# Reading a nanobody's interface with ribonuclease P protein

The target is the ribonuclease P protein component: MHKKLRLRNRADFNRIYRFGKSFANRQLVVYWSNKPDIERFRLGVSASKKIGNAVVRNRMRRLLKEIVRLHEAEIRDHVDLILIVRSGAVGMEYKELEKSVLHVLRKASLLRASGR

The starting binder is a nanobody: EVQLLESGGGLVQPGGSLRLSCAASGFSLGSYQMSWVRQAPGKGPEWVSGIIADYGITYYADSVQGRFTISRDNSKNTLYLQMNSLRAEDTAVYYCARRQIVSPDSDWPQEGTESRGQGTLVTVSS

Predicted structure:
Amino acid sequence: MHKKLRLRNRADFNRIYRFGKSFANRQLVVYWSNKPDIERFRLGVSASKKIGNAVVRNRMRRLLKEIVRLHEAEIRDHVDLILIVRSGAVGMEYKELEKSVLHVLRKASLLRASGR
Amino acid sequence: EVQLLESGGGLVQPGGSLRLSCAASGFSLGSYQMSWVRQAPGKGPEWVSGIIADYGITYYADSVQGRFTISRDNSKNTLYLQMNSLRAEDTAVYYCARRQIVSPDSDWPQEGTESRGQGTLVTVSS
């Protein structure tokens, strides 16, 4: 995941949690907010202690970052988004988790439509 | 009926600690995004901390990060704010608030009234 596409500032996470929109499936929640002054998008990933120990949480973060990295051309511009891991995602393999990521992004209108 | 009742405020010296409570009724805390907001004399409201309990997320304003801890007890349907290393500038009336959640496809309630309790006064003075 490119550094420019990483959401790292606590104030930005706070703003998105406080004022952003959200959508959830059984595995993930996406929070997002429009950010017209950035060129592309920025991604934050959150995995709380509720879903497992540090090994589990770090694995989930790495998987989600890799999935988004491989699909970054499909994500719309001018948005900040946070993916939150739910317990239903723990233990999923890459392909299942990938489908769940694309599902929440599509339902949140965060993906570019085909032929655009 | 949704009700929020804050308690635990009082007079404390700088560097001291207080634990605020917010007893909730009429809804389950676990299903909502909850927050603490404070209002100092002569100032507008200032957001302090939030929790998204079903997702295990806690987050804080820069002014309180590292000193305050938001938490909850689902069995008591009660939200807490542990305040440590208190400073004079923390003097305020503290409110807990339930955030209205708007999402067309979320499991979260769509049409809630934003609610606050009546507040609890924290005074930090020597």
């Amino acid at each position: 995941m490119h550094k420019k596409l990483r959401l790292r500032n606590r104030a930005d996470f706070n703003r998105i949690y406080r004022f952003g929109k959200s959508f959830a499936n059984r595995q993930l929640v996406v929070y997002w907010s429009n950010k017209p002054d950035i060129e592309r998008f920025r991604l934050g990933v959150s995995a709380s202690k509720k879903i497992g120990n540090a090994v589990v949480r770090n694995r989930m973060r790495r998987l989600l970052k890799e999935i988004v990295r491989l699909h970054e051309a499909e994500i719309r511009d001018h948005v900040d988004l946070i993916l939150i891991v739910r317990s239903g995602a723990v233990g999923m393999e890459y392909k299942e988790l990938e489908k769940s990521v694309l599902h929440v992004l599509r339902k949140a209108s965060l993906l570019r439509a085909s032929g655009r | 009926e949704v009700q929020l009742l804050e308690s635990g405020g009082g007079l404390v010296q700088p560097g001291g600690s207080l634990r605020l409570s917010c007893a909730a009724s009429g809804f389950s805390l676990g299903s909502y995004q909850m927050s603490w907001v404070r209002q100092a004399p002569g100032k507008g409201p200032e957001w302090v901390s939030g929790i998204i309990a079903d997702y295990g997320i806690t987050y804080y304003a820069d002014s309180v990060q590292g000193r305050f801890t938001i938490s909850r007890d689902n069995s008591k349907n009660t939200l807490y704010l542990q305040m440590n290393s208190l400073r004079a500038e923390d003097t305020a009336v503290y409110y807990c608030a339930r955030r209205q959640i708007v999402s067309p496809d979320s499991d979260w309630p769509q049409e809630g009234t934003e609610s606050r309790g009546q507040g609890t006064l924290v005074t930090v003075s020597s």

The site spans the target's helical residues Arg10, Asn14, Tyr17 and Arg18 and strand residues such as Tyr31 and Ile84, with Lys50 and Arg86 adding positive charge. The nanobody meets it with CDR2, parts of CDR1 and CDR3, and some framework. Numbering is sequential along each chain and follows no antibody scheme.

All structures and outcomes here are computed, and none of these binders has been made or assayed. Each trial makes one replacement in the template, the best design so far.

## 1. I57P

What happens when proline replaces Ile57 in CDR2? I57P is predicted to be deleterious. Proline still lies against the target's Tyr17 and Ile84, but the binder shifts and its Trp47 leaves target Asn14. Proline's constrained backbone may suit this loop poorly.

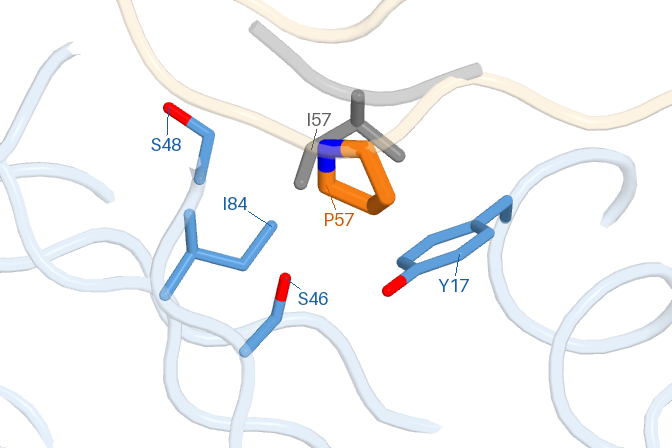
I57P beside Tyr17, Ser46, Ser48 and Ile84, with the old side chain gray, the new one orange and target residues blue. Dashes in these pictures mark polar contacts in a single prediction; the text counts only contacts that most of the models share.

## 2. D54R

Can CDR2 position 54 reverse its charge? D54R is expected to hurt badly. Asp54 hydrogen-bonds through its backbone to target Lys50, whereas the arginine variant cannot be placed reliably. Repulsion from the target's Lys50 and Arg86 is a plausible cause.

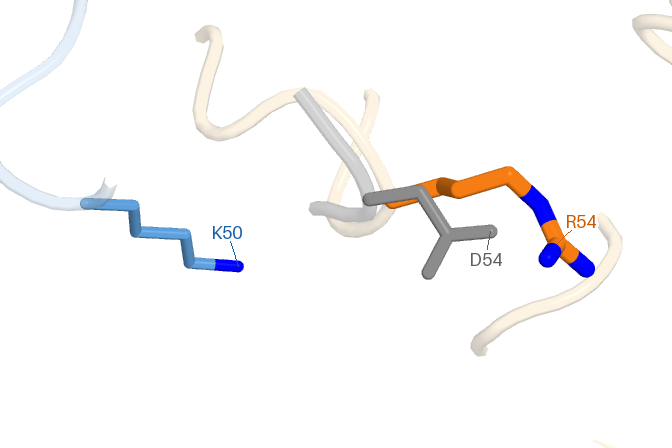
D54R with target Lys50.

## 3. A53G

Does the methyl group of neighbouring Ala53 matter? A53G is predicted to be neutral, so the template keeps alanine. The backbone hydrogen bond to target Lys50 disappears with no lasting contact in its place, suggesting that it contributes little.

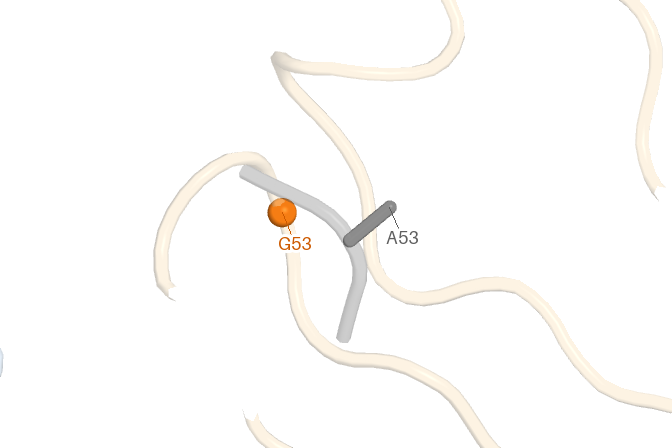
A53G, with no target residue near enough to draw.

## 4. I57V

What if the binder's Ile57 loses one carbon? With I57V the modelled interface improves, and valine enters the template. Both side chains rest on the target's Tyr17 and Ile84, so the contacts alone do not explain the gain. Valine may simply fit more easily.

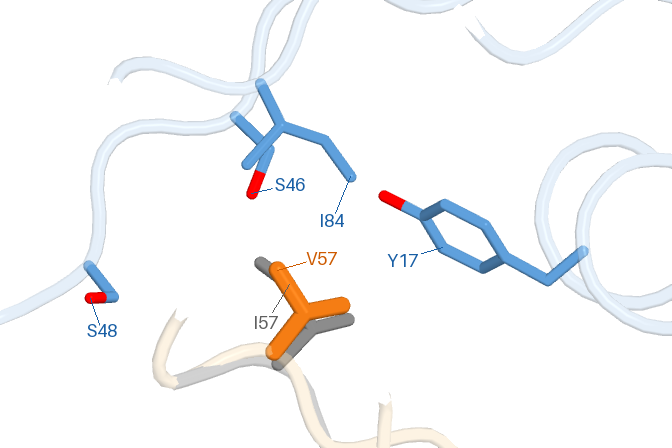
I57V among target Tyr17, Ser46, Ser48 and Ile84.

## 5. Y59F

Does Tyr59 in CDR2 need its hydroxyl? Y59F is predicted to be beneficial and is carried forward. The ring stays against the target's Asn14 and Tyr17. Elsewhere, binder Trp108 gains contact with target Trp32 and Asn34, while binder Ile52 leaves Tyr17. A ring without a hydroxyl may cost less to bury.

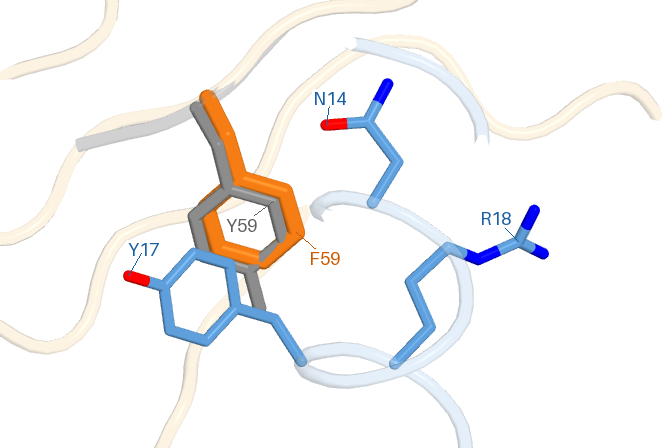
Y59F with target Asn14, Tyr17 and Arg18.

## 6. P109I

Can isoleucine stand in for Pro109 in CDR3? P109I is predicted to destabilize the complex. Proline sits against target Phe19, but isoleucine finds no steady partner. The binder's Val102 and Pro104 also lose contacts, suggesting that proline shapes the loop.

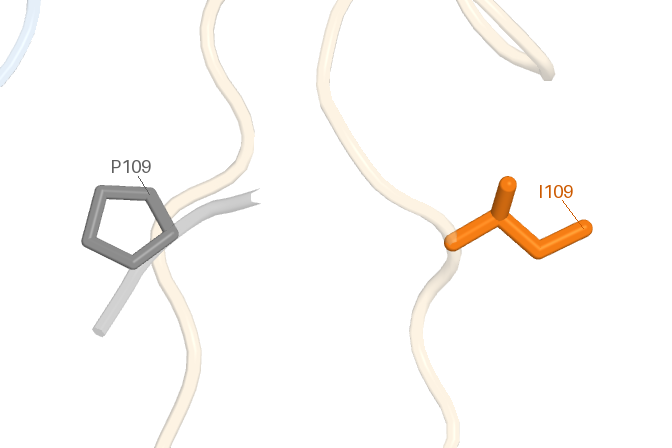
P109I, with the old binder overlaid on the new pose and no target residue near enough to draw.

## 7. G56Q

What does a side chain do at Gly56 in CDR2? The modelled interface deteriorates sharply with G56Q. Glycine only grazes the target's Ser48 and Lys50. Glutamine leans on Lys50, but despite some gains nearby, binder Tyr55 loses target Tyr31 and binder Trp108 loses target Trp32 and Ser33. The loop may need glycine's backbone freedom.

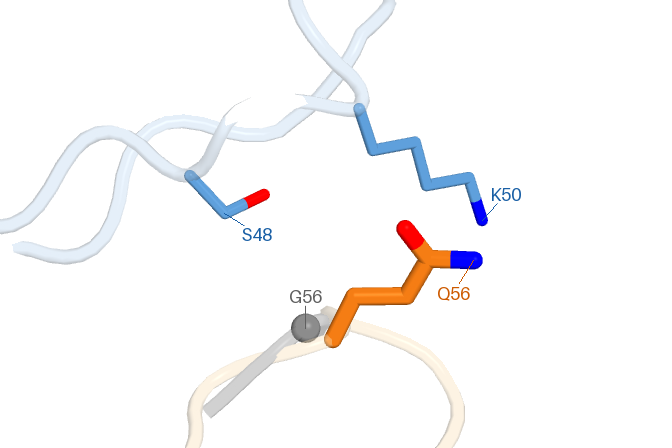
G56Q beside target Ser48 and Lys50.

## 8. V57Y

How does an aromatic ring fare at binder position 57? V57Y is predicted to be strongly deleterious. Tyrosine keeps target Tyr17 and hydrogen-bonds to Asn14, but gives up Ile84. The binder moves, and its Ile52 leaves target Tyr31. The ring is probably too bulky, a cost that new bonds need not repay.

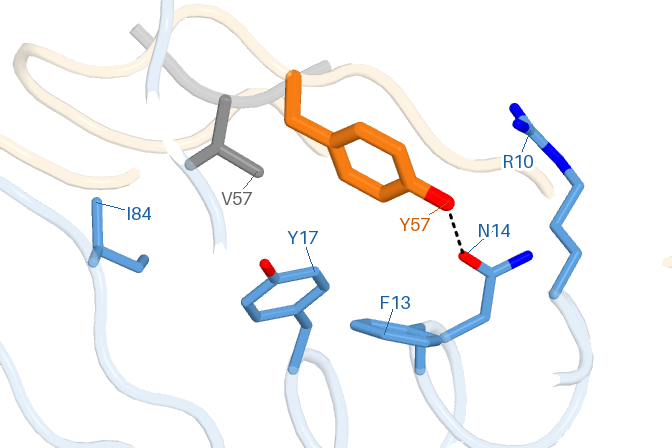
V57Y among target Arg10, Phe13, Asn14, Tyr17 and Ile84.

## 9. Q33E

On so basic a target, what does an acid in CDR1 do? Q33E is expected to hurt severely. Gln33 hydrogen-bonds to the backbone of target Tyr17, while the variant has no dependable binding pose. Glutamate has a similar shape but lacks the amide hydrogen-bond donor, which may be what this backbone requires.

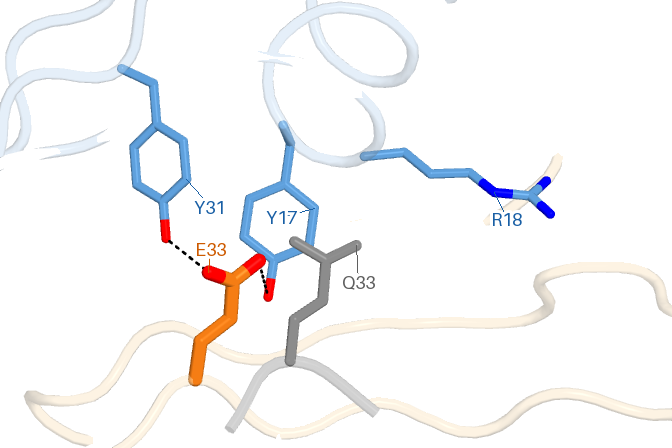
Q33E with target Tyr17, Arg18 and Tyr31.

## 10. V102I

What if Val102 in CDR3 grows by one carbon? With V102I the modelled interface deteriorates. Valine nestles against target Lys21, whereas isoleucine holds no consistent contact. The extra bulk may keep this stretch of loop from settling.

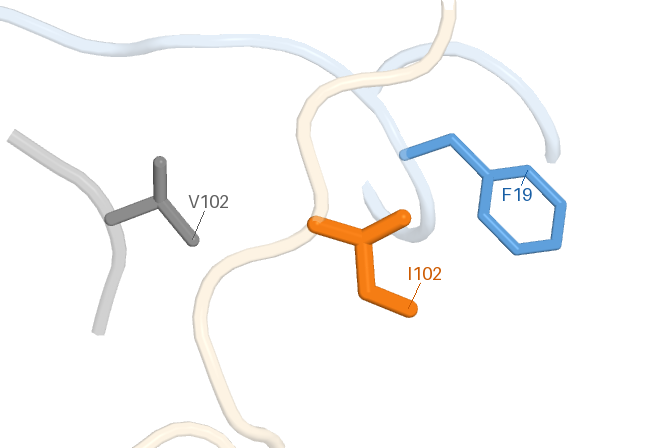
V102I with target Phe19, the old binder overlaid on the new pose.

## 11. P109Y

Would tyrosine at binder position 109 pair with the target's Phe19? P109Y is predicted to destabilize the complex greatly. Proline's contact with Phe19 is lost, and tyrosine merely brushes target Arg18 and Gly20. Binder Val102 and Pro104 again lose contacts, supporting a structural role for proline.

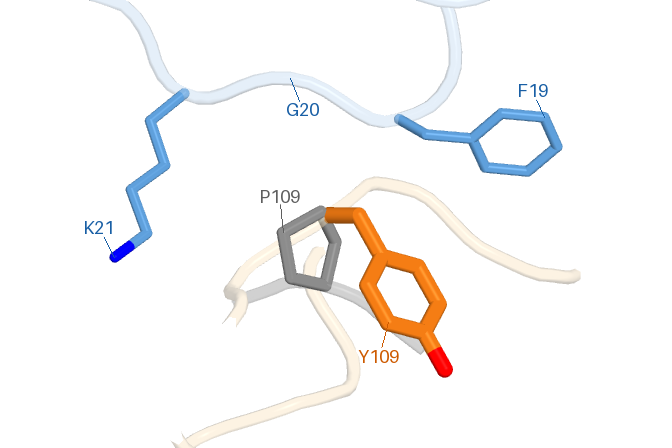
P109Y beside target Phe19, Gly20 and Lys21.

## 12. R99Q

What comes of removing a positive charge from CDR3? R99Q is predicted to be highly deleterious. Arg99 lies along target Arg18 and hydrogen-bonds to the backbone of Tyr17, Arg18 and Gly20. Glutamine sustains none of this, and the binder shifts. Arginine's reach and donor groups seem to outweigh any repulsion.

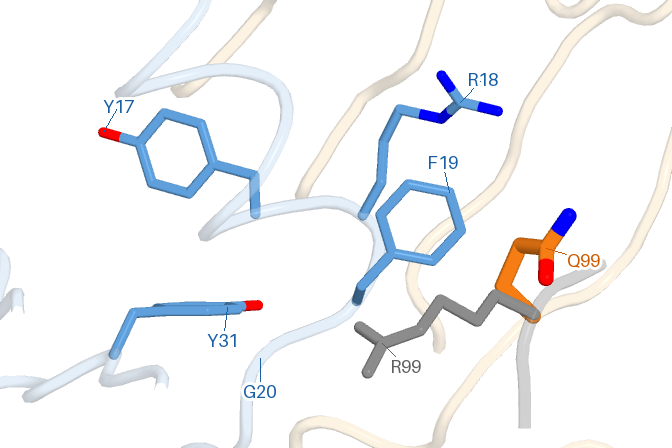
R99Q with target Tyr17, Arg18, Phe19, Gly20 and Tyr31.

## 13. D54E

Does the length of the acid at binder position 54 matter? D54E is predicted to stabilize the complex and joins the template. Aspartate by now only skims target Lys50, while glutamate forms a salt bridge with target Arg86, probably thanks to its longer reach. Binder Ile52 also regains target Tyr17, though binder Arg99 loses its bond to Gly20.

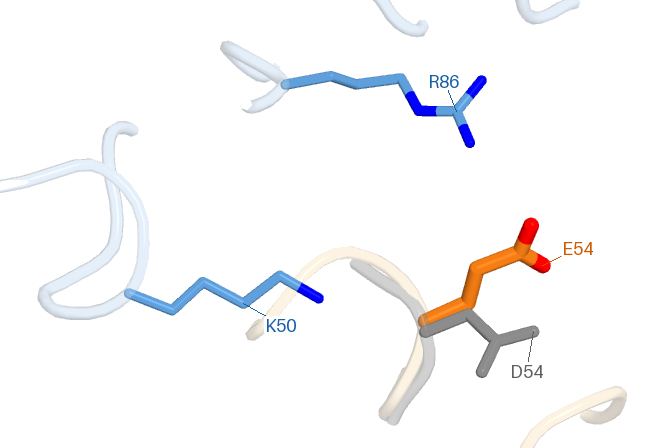
D54E with target Lys50 and Arg86.

## 14. V57K

Can lysine's flexible chain serve at binder position 57? V57K is expected to hurt greatly. Valine covers the target's Tyr17 and Ile84, but the lysine variant yields no trustworthy pose. A positive charge on this nonpolar patch of a basic protein is likely to be costly.

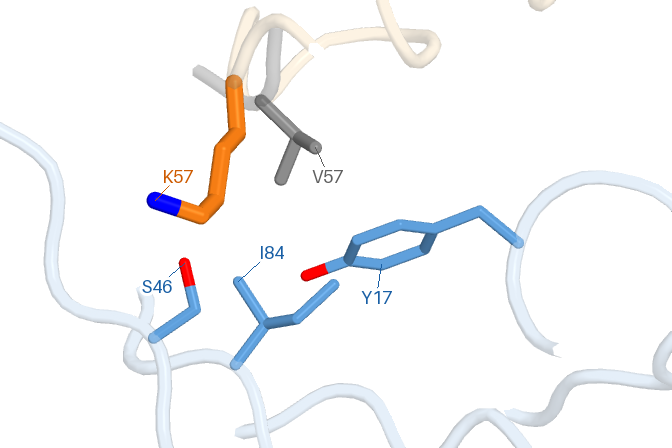
V57K overlaid on the earlier design's pose, with target Tyr17, Ser46 and Ile84.

## 15. F59N

How about a small polar residue at binder position 59? F59N is predicted to be severely deleterious. Phenylalanine spans the target's Asn14, Tyr17 and Arg18. With asparagine the binder's placement becomes uncertain, plausibly because that broad packing surface is gone.

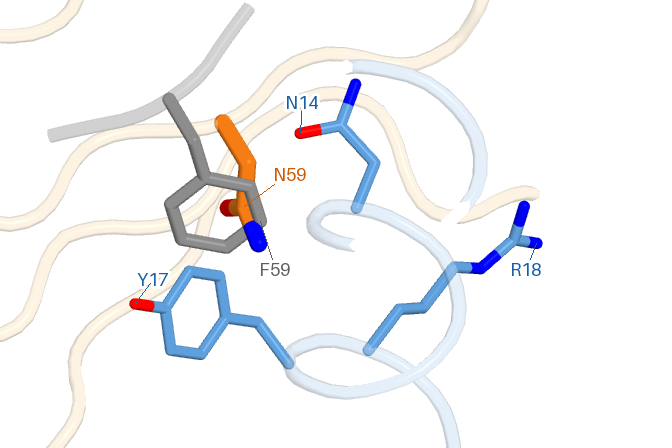
F59N with target Asn14, Tyr17 and Arg18.

## 16. I52V

Does trimming Ile52 in CDR2 act like trimming Ile57? With I52V the modelled interface deteriorates markedly. Isoleucine bridges the target's Tyr17 and Tyr31, whereas valine scarcely reaches Tyr31. Binder Tyr55 also loses target Tyr31 and Ile84, so the missing carbon may loosen the whole cluster.

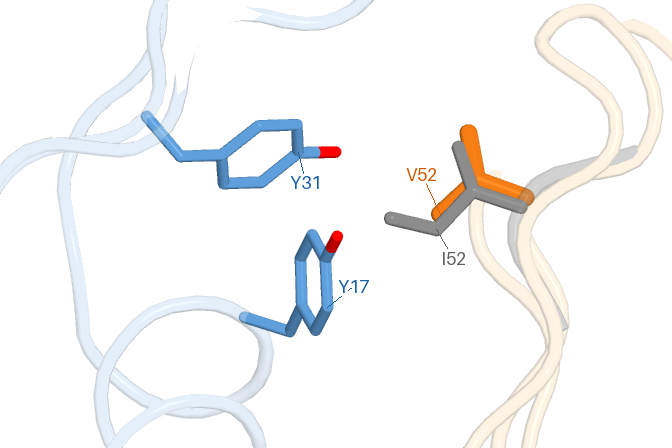
I52V beside target Tyr17 and Tyr31.

## 17. F59T

Can branched threonine take over from the binder's Phe59? F59T is predicted to destabilize the complex substantially. Threonine retains target Tyr17 but loses Asn14 and Arg18, apparently being too short to span the helix face.

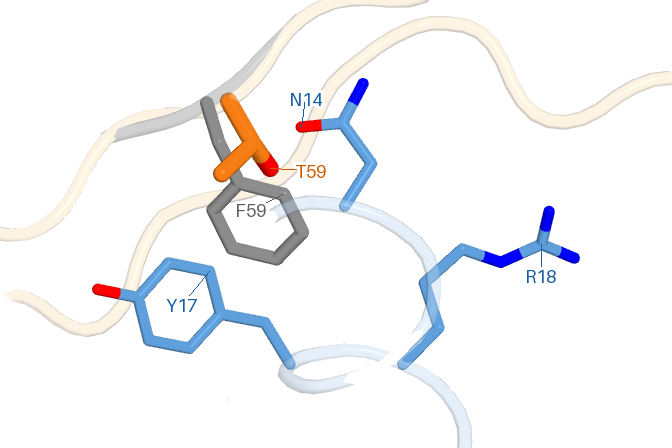
F59T with target Asn14, Tyr17 and Arg18.

## 18. F59I

Is a hydrophobic side chain enough at binder position 59? F59I is expected to hurt a great deal. Isoleucine touches target Asn14 and Tyr17 but misses Arg18, and binder Pro109 leaves target Gly20. Taken together, the variants here suggest that the flat aromatic shape matters.

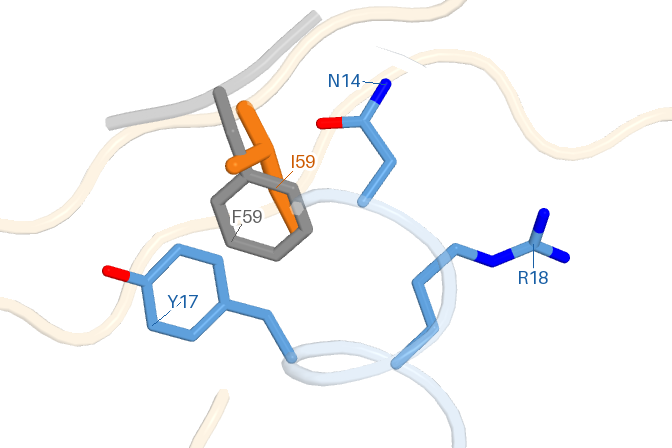
F59I with target Asn14, Tyr17 and Arg18.

## What the target wants

The best design, I57V/Y59F/D54E, has a confidently modelled interface and is predicted to be far better than the start: EVQLLESGGGLVQPGGSLRLSCAASGFSLGSYQMSWVRQAPGKGPEWVSGIIAEYGVTFYADSVQGRFTISRDNSKNTLYLQMNSLRAEDTAVYYCARRQIVSPDSDWPQEGTESRGQGTLVTVSS

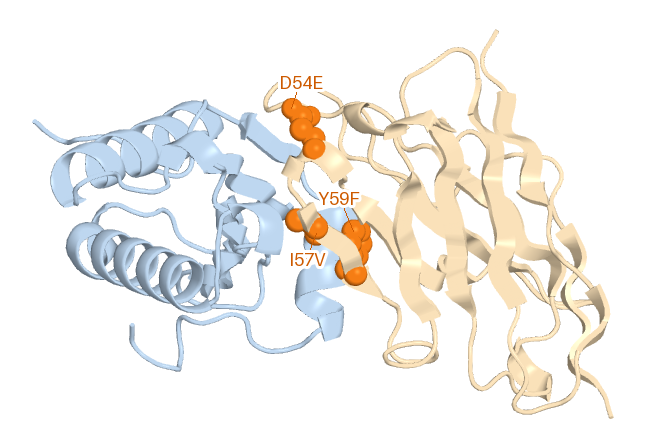
The final complex, with the target pale blue, the binder pale orange and the I57V/Y59F/D54E side chains as orange spheres.

The predictions favor closely fitted nonpolar CDR2 side chains around the target's Tyr17: isoleucine at 52, valine at 57 and phenylalanine at 59. Among polar residues, they favor glutamate at 54, long enough to reach target Arg86, and the binder's Gln33 and Arg99, which can donate hydrogen bonds to the target's backbone.

They also favor keeping the binder's Gly56, Val102 and Pro109, probably for loop shape and fit. Binder Trp47, Tyr55 and Trp108 add packing, and Asp62 and Glu111 form salt bridges to target Arg10 and Arg18, though no trial varies them.

The predictions argue against positive charge at binder position 54 or 57, proline or a bulky ring at 57, a shorter chain at 52 and loss of the ring at 59. Even on this basic target, they favor judging each charge by its local partner, since glutamate suits position 54 but not position 33.